Engineer: The target is tripartite motif-containing protein 2-like from Saccostrea cucullata: MCENRNLDICGADCEAQAVVVVNQAGTPQFKYTGHPSTTKEEKFYPHGITTDSQSLILIADYYNKSVHIIDQDGQFLRFINKCDLENPWSLCVDTRDNLFVAENMSCKVKKIKYL

The starting antibody Fv, numbered sequentially along its heavy (H:) and light (L:) chains, is: VH: QVQLQQSDAELVKPGASVKISCKASGYKYTIYIMHWVKQKPEQGLEWIGYIEPVDGDTKYNEKFKGKATLTADKSSSTAYMQLNSLTSEDSAVYFCKMWHGYYWGQGTTLTVSS VL: DIVMTQSQKFMSTSLGNRVSVTCKASQNIGSWLAWFQQKPGQSPKTLIYSASRRQSGVPDRFTGSGSGTDFTLTINNVQSEDLAEYFCQQDYSLPFTFGGGTKLEIK

The two are predicted to dock like this:
Amino acid sequence: MCENRNLDICGADCEAQAVVVVNQAGTPQFKYTGHPSTTKEEKFYPHGITTDSQSLILIADYYNKSVHIIDQDGQFLRFINKCDLENPWSLCVDTRDNLFVAENMSCKVKKIKYL
Amino acid sequence: QVQLQQSDAELVKPGASVKISCKASGYKYTIYIMHWVKQKPEQGLEWIGYIEPVDGDTKYNEKFKGKATLTADKSSSTAYMQLNSLTSEDSAVYFCKMWHGYYWGQGTTLTVSS
Amino acid sequence: DIVMTQSQKFMSTSLGNRVSVTCKASQNIGSWLAWFQQKPGQSPKTLIYSASRRQSGVPDRFTGSGSGTDFTLTINNVQSEDLAEYFCQQDYSLPFTFGGGTKLEIK
């Protein structure tokens, strides 16, 4: 789970195949279930989740080998799937908006400039 | 307020090439995907393809491979579509459209006339 | 390719009425559908995205509904400025495709 700059709380629930976003009072704001152009043969499996300085939400999708980027209202912007990601598991964004993705099966961390 | 400003209408001869531009302004994020759409009277709307300016990634409708080439200049927030080997079938209004927020450009009319 | 079908090409109505514009996808597209309005001589304007979410600045008399294969744009309390053509588009699978459009005439 993580807190976005708008103070919303973002949680990945891989069993529900969804990201759930609530406000500080716990009131549901939206549910994101993935973008179908990246989920051709695999279910949406969100695990790692983080935010950046623009309040964008970044989501590691384990089975689809991609990172989804959505805005604070849950609207899709893009996904990152051309960096040869192998089972992205956890991720974080540094203070300069560099994305770091930890891969489960390869045990590697990849640095991605996504801006 | 987000604006997509397209280049002016073009009148060209068959066999020529044309390059249509689309400049984004007022958009608050540094990343986006820009689509291109063709509209002919009575034939409706056709998706040509998209470009992601941050890394130059493109996807094309198979019908437009070889006809259209999408490029972008990230520093000027401008996307481009080049149309080659023009025929009368290419006469249409062409729109850029930003995927996030679904913003539309004003359109560029292309007339291919012999 | 996913075929988007708008079975009514033309519709006529009167001010204040309710109209429904339909759109059918040739396969399940979930909720990955947008509705656009195009007035004569103008570029399209987005009304609805994600099947039912209203774009900022769009009057609440425009509503979208449906999921899967059957989608509806409902215009309540039709106004004179609603004279336009209405298109659906799927952004579920490449190539993205549009419906053929429905022209709304106001008497």

Analyst: All structures and binding changes here are computed predictions, not measurements.

Engineer: Following H:Tyr32Phe, H:Trp99Glu and L:Asp91Asn, how does binding compare with the start?

Analyst: It is predicted to be better, making this candidate the reference. In CDR-H3, H:Trp99 rested against target His35 and Phe76, whereas glutamate hydrogen-bonds to His35. H:Lys59 and L:Leu94 also reach target Thr38, though contacts with Gln75 and Pro36 fade. The other edited residues make little or no contact, but no edit can be credited alone.

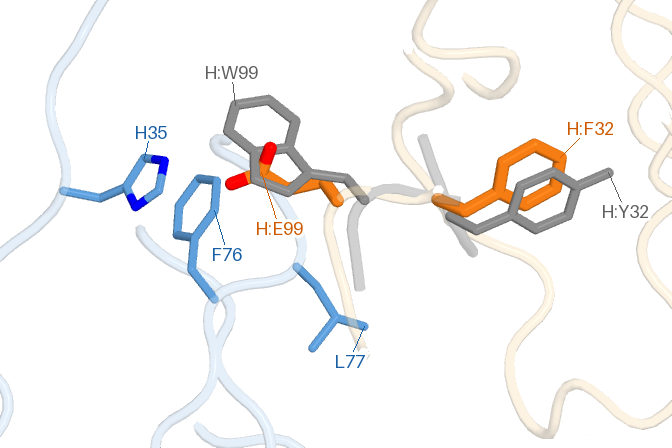
H:Trp99Glu and H:Tyr32Phe with target His35, Phe76 and Leu77; old side chains are gray, new ones orange and target residues blue. Dashes in these pictures mark polar contacts in a single prediction; a bond that most other predictions lack is treated as absent in the text.

Engineer: Would a candidate with H:Tyr102His, L:Tyr92Met and L:Ser93Asp outcompete the reference?

Analyst: Yes, the predictions suggest so, and it becomes the reference. The contacts don't explain why: H:His102 only grazes target Gln75, as before, L:Met92 brushes Pro36 and now Ser37, and L:Asp93 has no stable partner.

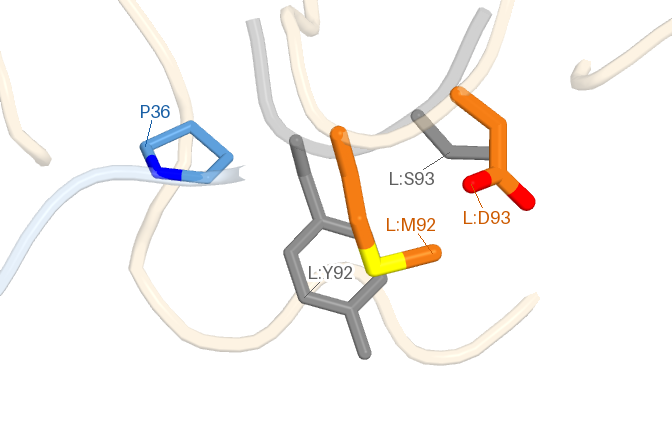
L:Tyr92Met and L:Ser93Asp with target Pro36.

Engineer: What happens if we go with H:Tyr29Leu?

Analyst: Predicted binding weakens. Both CDR-H1 side chains lie against target Gln54, Leu56 and Leu77, but the broader ring may cover them better. H:Val54 also loses target Leu115.

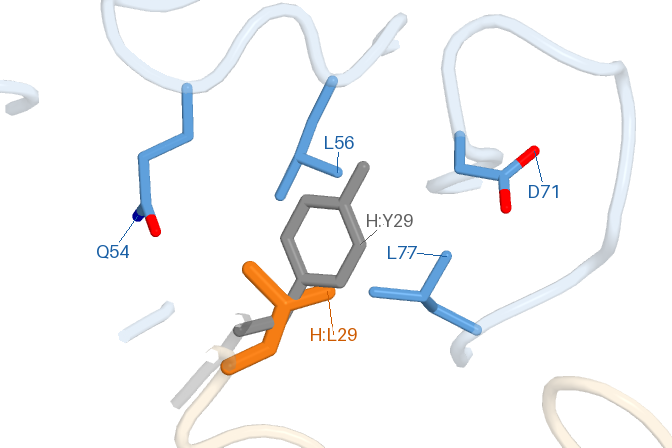
H:Tyr29Leu with target Gln54, Leu56, Asp71 and Leu77.

Engineer: Should I expect H:Asp55Tyr to leave binding intact?

Analyst: No, expect a change much for the worse. This CDR-H2 aspartate forms a salt bridge with target Arg78, while tyrosine merely leans on Lys82. Losing a negative charge beside these basic residues is the likely cost.

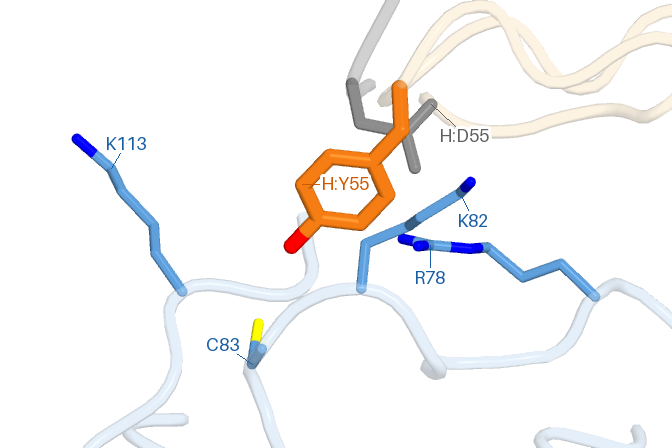
H:Asp55Tyr with target Arg78, Lys82, Cys83 and Lys113.

Engineer: Is H:Asp57Asn beneficial, detrimental or neutral?

Analyst: Detrimental, as modelled. The CDR-H2 salt bridge to target Lys82 dwindles to a faint touch. Asparagine is similar in size but uncharged, so the charge probably matters.

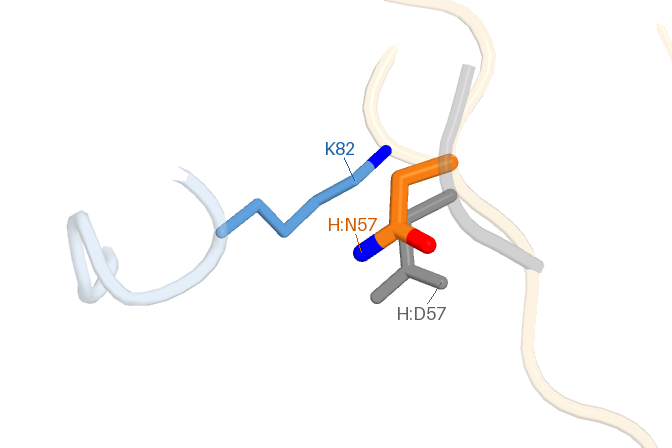
H:Asp57Asn with target Lys82.

Engineer: Are H:Tyr27Phe, H:Val54Asn and L:Tyr49Phe neutral together?

Analyst: No, they are predicted to be strongly detrimental. H:Val54 nestles against target Arg78 and Leu115, while polar asparagine only skims Arg78 and Tyr114. That lost packing is a plausible cause, as both tyrosines were peripheral, but it isn't isolated.

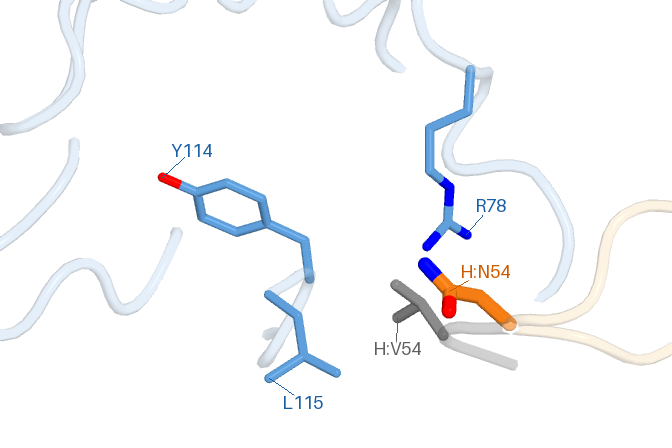
H:Val54Asn with target Arg78, Tyr114 and Leu115.

Engineer: How does binding compare after H:Tyr29Phe, H:Glu52Tyr and L:Tyr49Asn?

Analyst: It is predicted to be far worse, and the binder cannot be placed reliably. Removing the salt bridge between H:Glu52 and target Arg78 may contribute, but there are no dependable new contacts to inspect.

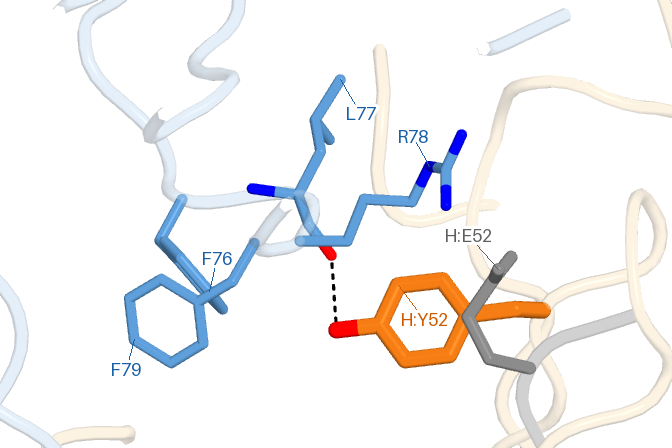
H:Glu52Tyr with target Phe76, Leu77, Arg78 and Phe79.

Engineer: Would H:Tyr27Asn, H:Tyr50Phe and H:Glu99Asp outcompete the reference?

Analyst: No, that candidate is expected to lose heavily. H:Asp99 keeps the charge but drops the hydrogen bond to target His35, perhaps because it is shorter. The other edits remove light touches on target Leu77 and Thr38, and H:Ile33 slips off Arg78, so blame is uncertain.

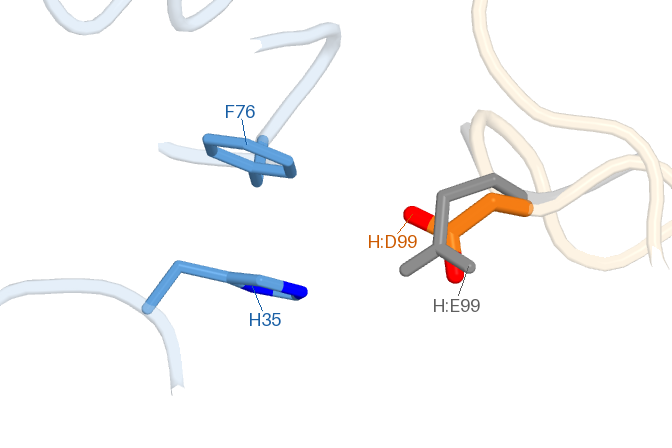
H:Glu99Asp with target His35 and Phe76.

Engineer: What happens with H:Val54Asp, H:Glu99Leu and L:Asn91Ser?

Analyst: Predicted binding gets much weaker, with no trustworthy arrangement of the complex. Leucine's side chain cannot hydrogen-bond to target His35, and aspartate puts a charge where valine met Leu115. Either could matter.

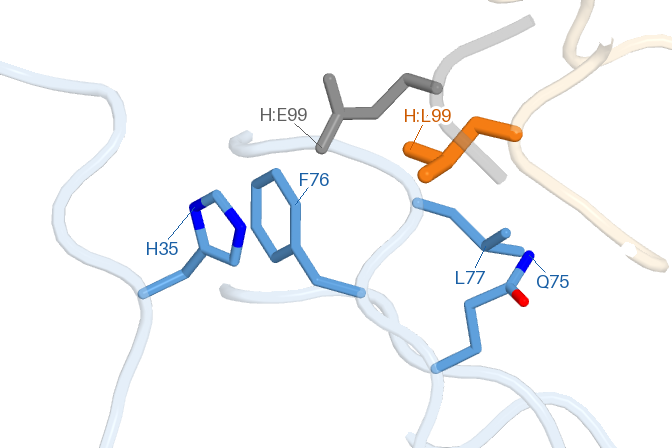
H:Glu99Leu with target His35, Gln75, Phe76 and Leu77.

Engineer: Should I expect H:Ile33Leu, H:Tyr50Asn and L:Tyr49Gly to change binding?

Analyst: Yes, greatly for the worse in the prediction. H:Ile33 sat against target Arg78, but leucine only grazes Ser37 and Leu77. Both tyrosines' faint contacts vanish, and H:Ile31 loses target Leu77, Arg78 and Leu115. Together, the edits seem to unseat part of CDR-H1.

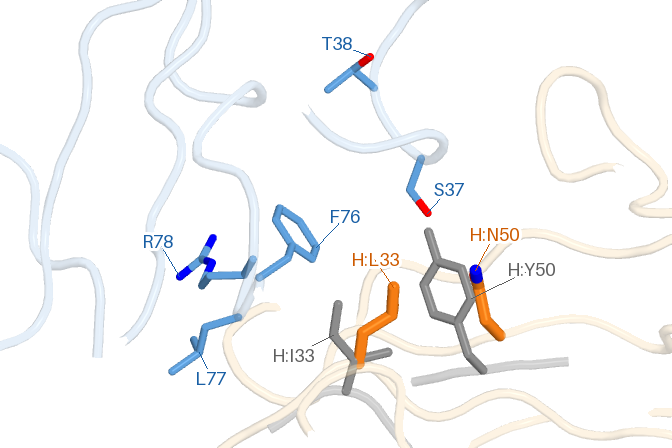
H:Ile33Leu and H:Tyr50Asn with target Ser37, Thr38, Phe76, Leu77 and Arg78.

Engineer: Which label fits H:Tyr29Leu, H:Ile31Thr and H:Tyr50Glu: beneficial, detrimental or neutral?

Analyst: Detrimental, by prediction. Smaller, more polar H:Thr31 keeps target Leu77 and Arg78 but gives up Ile69 and Leu115, and H:Glu50 finds no steady partner. H:Tyr29Leu was already unfavorable alone, so their added cost is unclear.

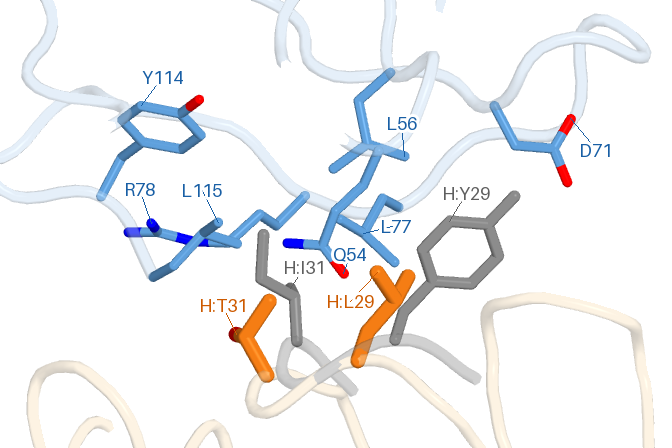
H:Ile31Thr and H:Tyr29Leu with target Gln54, Leu56, Leu77, Arg78 and Leu115.

Engineer: Is combining H:Tyr29Arg, H:Ile31Glu and H:Glu52Lys neutral?

Analyst: No, it is computed to be highly detrimental, leaving the binder's position unresolved. Two residues that covered target leucines become charged, and the partner of Arg78 turns positive. Poor burial and repulsion are both plausible.

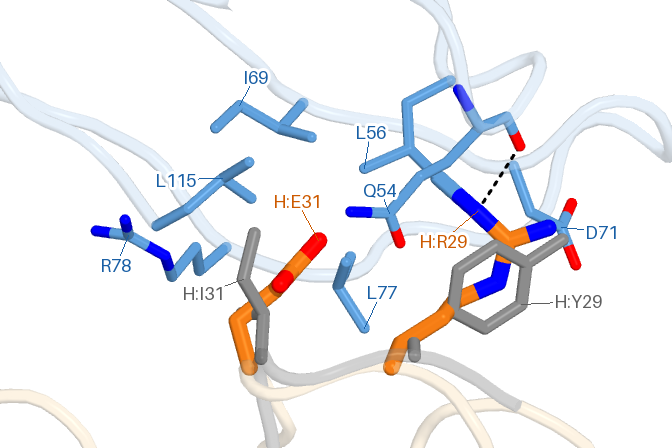
H:Ile31Glu and H:Tyr29Arg with target Gln54, Leu56, Ile69, Leu77, Arg78 and Leu115.

Engineer: Following H:Asp55Tyr, L:Tyr49Asn and L:Asn91His, how does the binder compare?

Analyst: It is predicted to bind worse. H:Tyr55 again forfeits the salt bridge to target Arg78, but now meets Cys83 and hydrogen-bonds to the Lys113 backbone. That may explain the milder loss than with H:Asp55Tyr alone. The light-chain edits alter only marginal contacts.

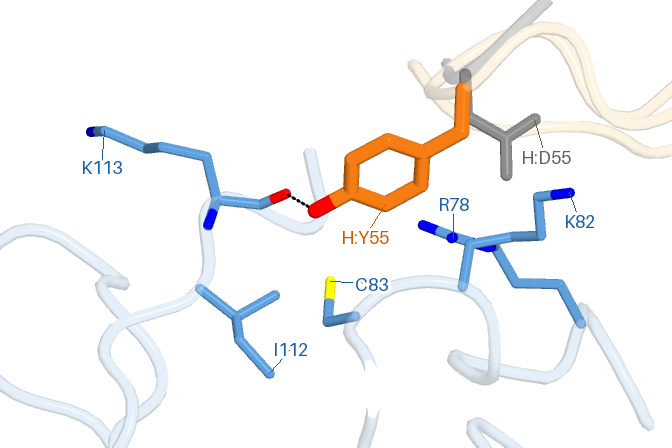
H:Asp55Tyr with target Arg78, Lys82, Cys83 and Lys113.

Engineer: Would H:Pro53Ser outcompete the reference?

Analyst: Yes, it is predicted to, and it becomes the reference. Neither side chain holds a target contact, but H:Glu52 and H:Asp55 switch their salt bridges from target Arg78 to Lys82. H:Lys28 gains a hydrogen bond to the target Gln54 backbone, while H:Val54 leaves Leu115. Removing the rigid proline may let CDR-H2 settle differently.

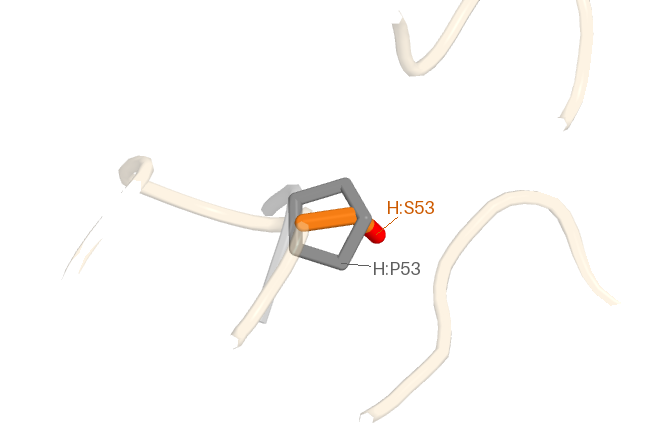
H:Pro53Ser, with no target residue close enough to draw.

Engineer: What happens if we take H:Tyr27Gly, H:Lys28Tyr and L:Tyr49Phe?

Analyst: Predicted binding drops sharply. H:Tyr28 lacks lysine's hydrogen bond to target Gln54, H:Gly27 makes no steady contact, and H:Tyr29 loses Leu77. L:Phe49 sits closer against target Gln75, but that apparently cannot offset a disturbed CDR-H1.

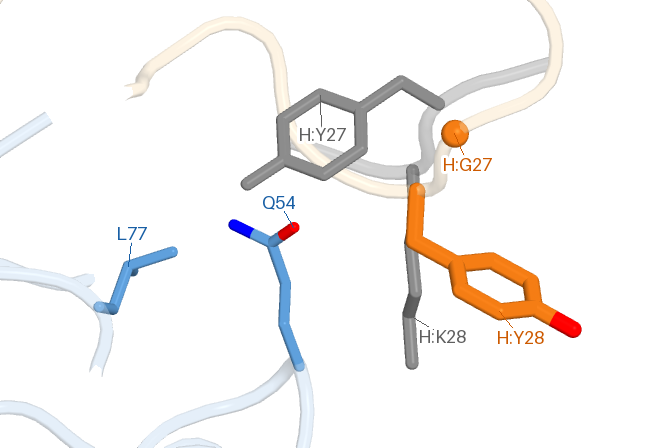
H:Lys28Tyr and H:Tyr27Gly with target Gln54 and Leu77.

Engineer: Should I expect L:Arg53Asp to leave binding intact?

Analyst: Yes, roughly intact in the model, so the reference stays. This CDR-L2 position loses its hydrogen bond to the target Lys31 backbone, and H:Lys28 loses its bond to Gln54, while L:Tyr49 gains one to Gln75. The lost bonds seem dispensable or compensated.

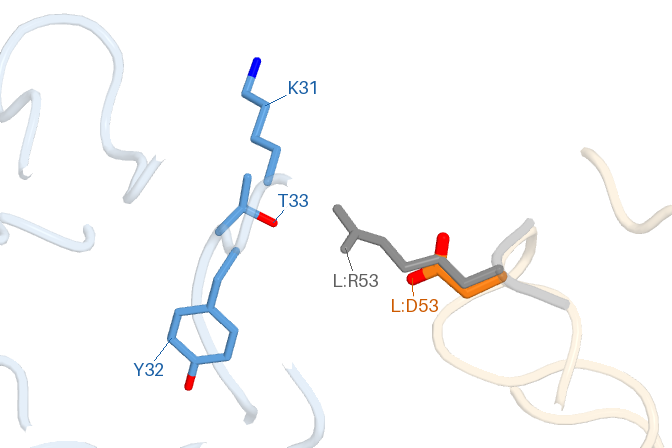
L:Arg53Asp with target Lys31, Tyr32 and Thr33.

Engineer: How would you label H:Tyr27Met, H:Ile31Trp and H:Val54Trp?

Analyst: Detrimental, in the prediction. H:Trp31 adds target Leu56, Ile69 and Tyr114 but loses Leu77, H:Trp54 stays on Arg78, and H:Met27 lacks a stable partner. The binder shifts, pulling H:Lys28 and H:Tyr29 off target Gln54 and H:Ile33 off Arg78. The added bulk may displace its neighbors.

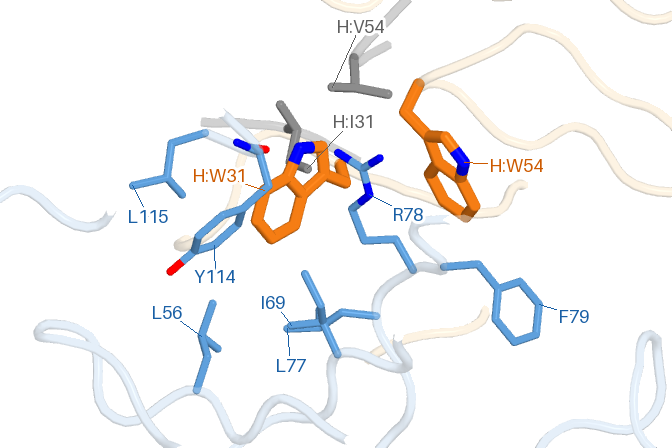
H:Ile31Trp and H:Val54Trp with target Leu56, Ile69, Leu77, Arg78, Tyr114 and Leu115.

Engineer: Which design comes out best?

Analyst: The one carrying H:Tyr32Phe, H:Pro53Ser, H:Trp99Glu, H:Tyr102His, L:Asp91Asn, L:Tyr92Met and L:Ser93Asp. It is predicted to bind far better than the start, with a confidently modelled interface: VH: QVQLQQSDAELVKPGASVKISCKASGYKYTIFIMHWVKQKPEQGLEWIGYIESVDGDTKYNEKFKGKATLTADKSSSTAYMQLNSLTSEDSAVYFCKMEHGHYWGQGTTLTVSS VL: DIVMTQSQKFMSTSLGNRVSVTCKASQNIGSWLAWFQQKPGQSPKTLIYSASRRQSGVPDRFTGSGSGTDFTLTINNVQSEDLAEYFCQQNMDLPFTFGGGTKLEIK

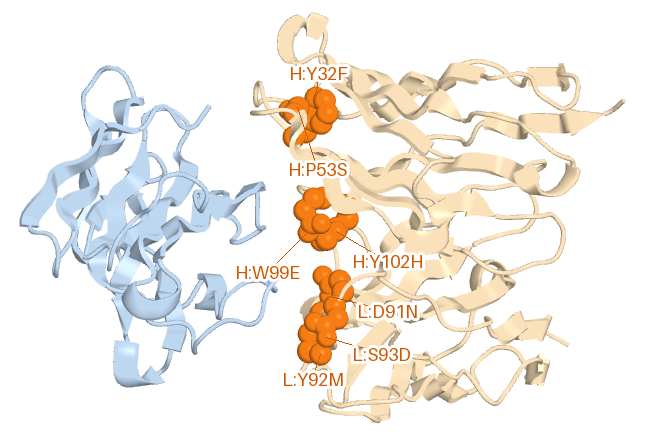
The whole final complex, with the target pale blue, the binder pale orange and side chains that differ from the start as orange spheres.

Engineer: What does this target want from a binder?

Analyst: The predictions favor acidic H:Glu52, H:Asp55 and H:Asp57 facing target Lys82, with H:Ser53 rather than proline among them. They favor aromatic H:Tyr29 over target Gln54, Leu56 and Leu77, and compact hydrophobic H:Ile31, H:Ile33 and H:Val54 around Arg78. H:Glu99 supplies a polar group long enough to reach target His35. H:His100, against target Asp71, Gln75, Phe76 and Leu77, and L:Trp32, against Gly34 through Pro36, also carry the interface, though neither is varied here.

Single edits argue against removing the charge at H:Asp55 or H:Asp57, or replacing H:Tyr29 with leucine. Combined edits argue, less certainly, against shortening H:Glu99 or putting polar or very bulky residues at H:Ile31 and H:Val54.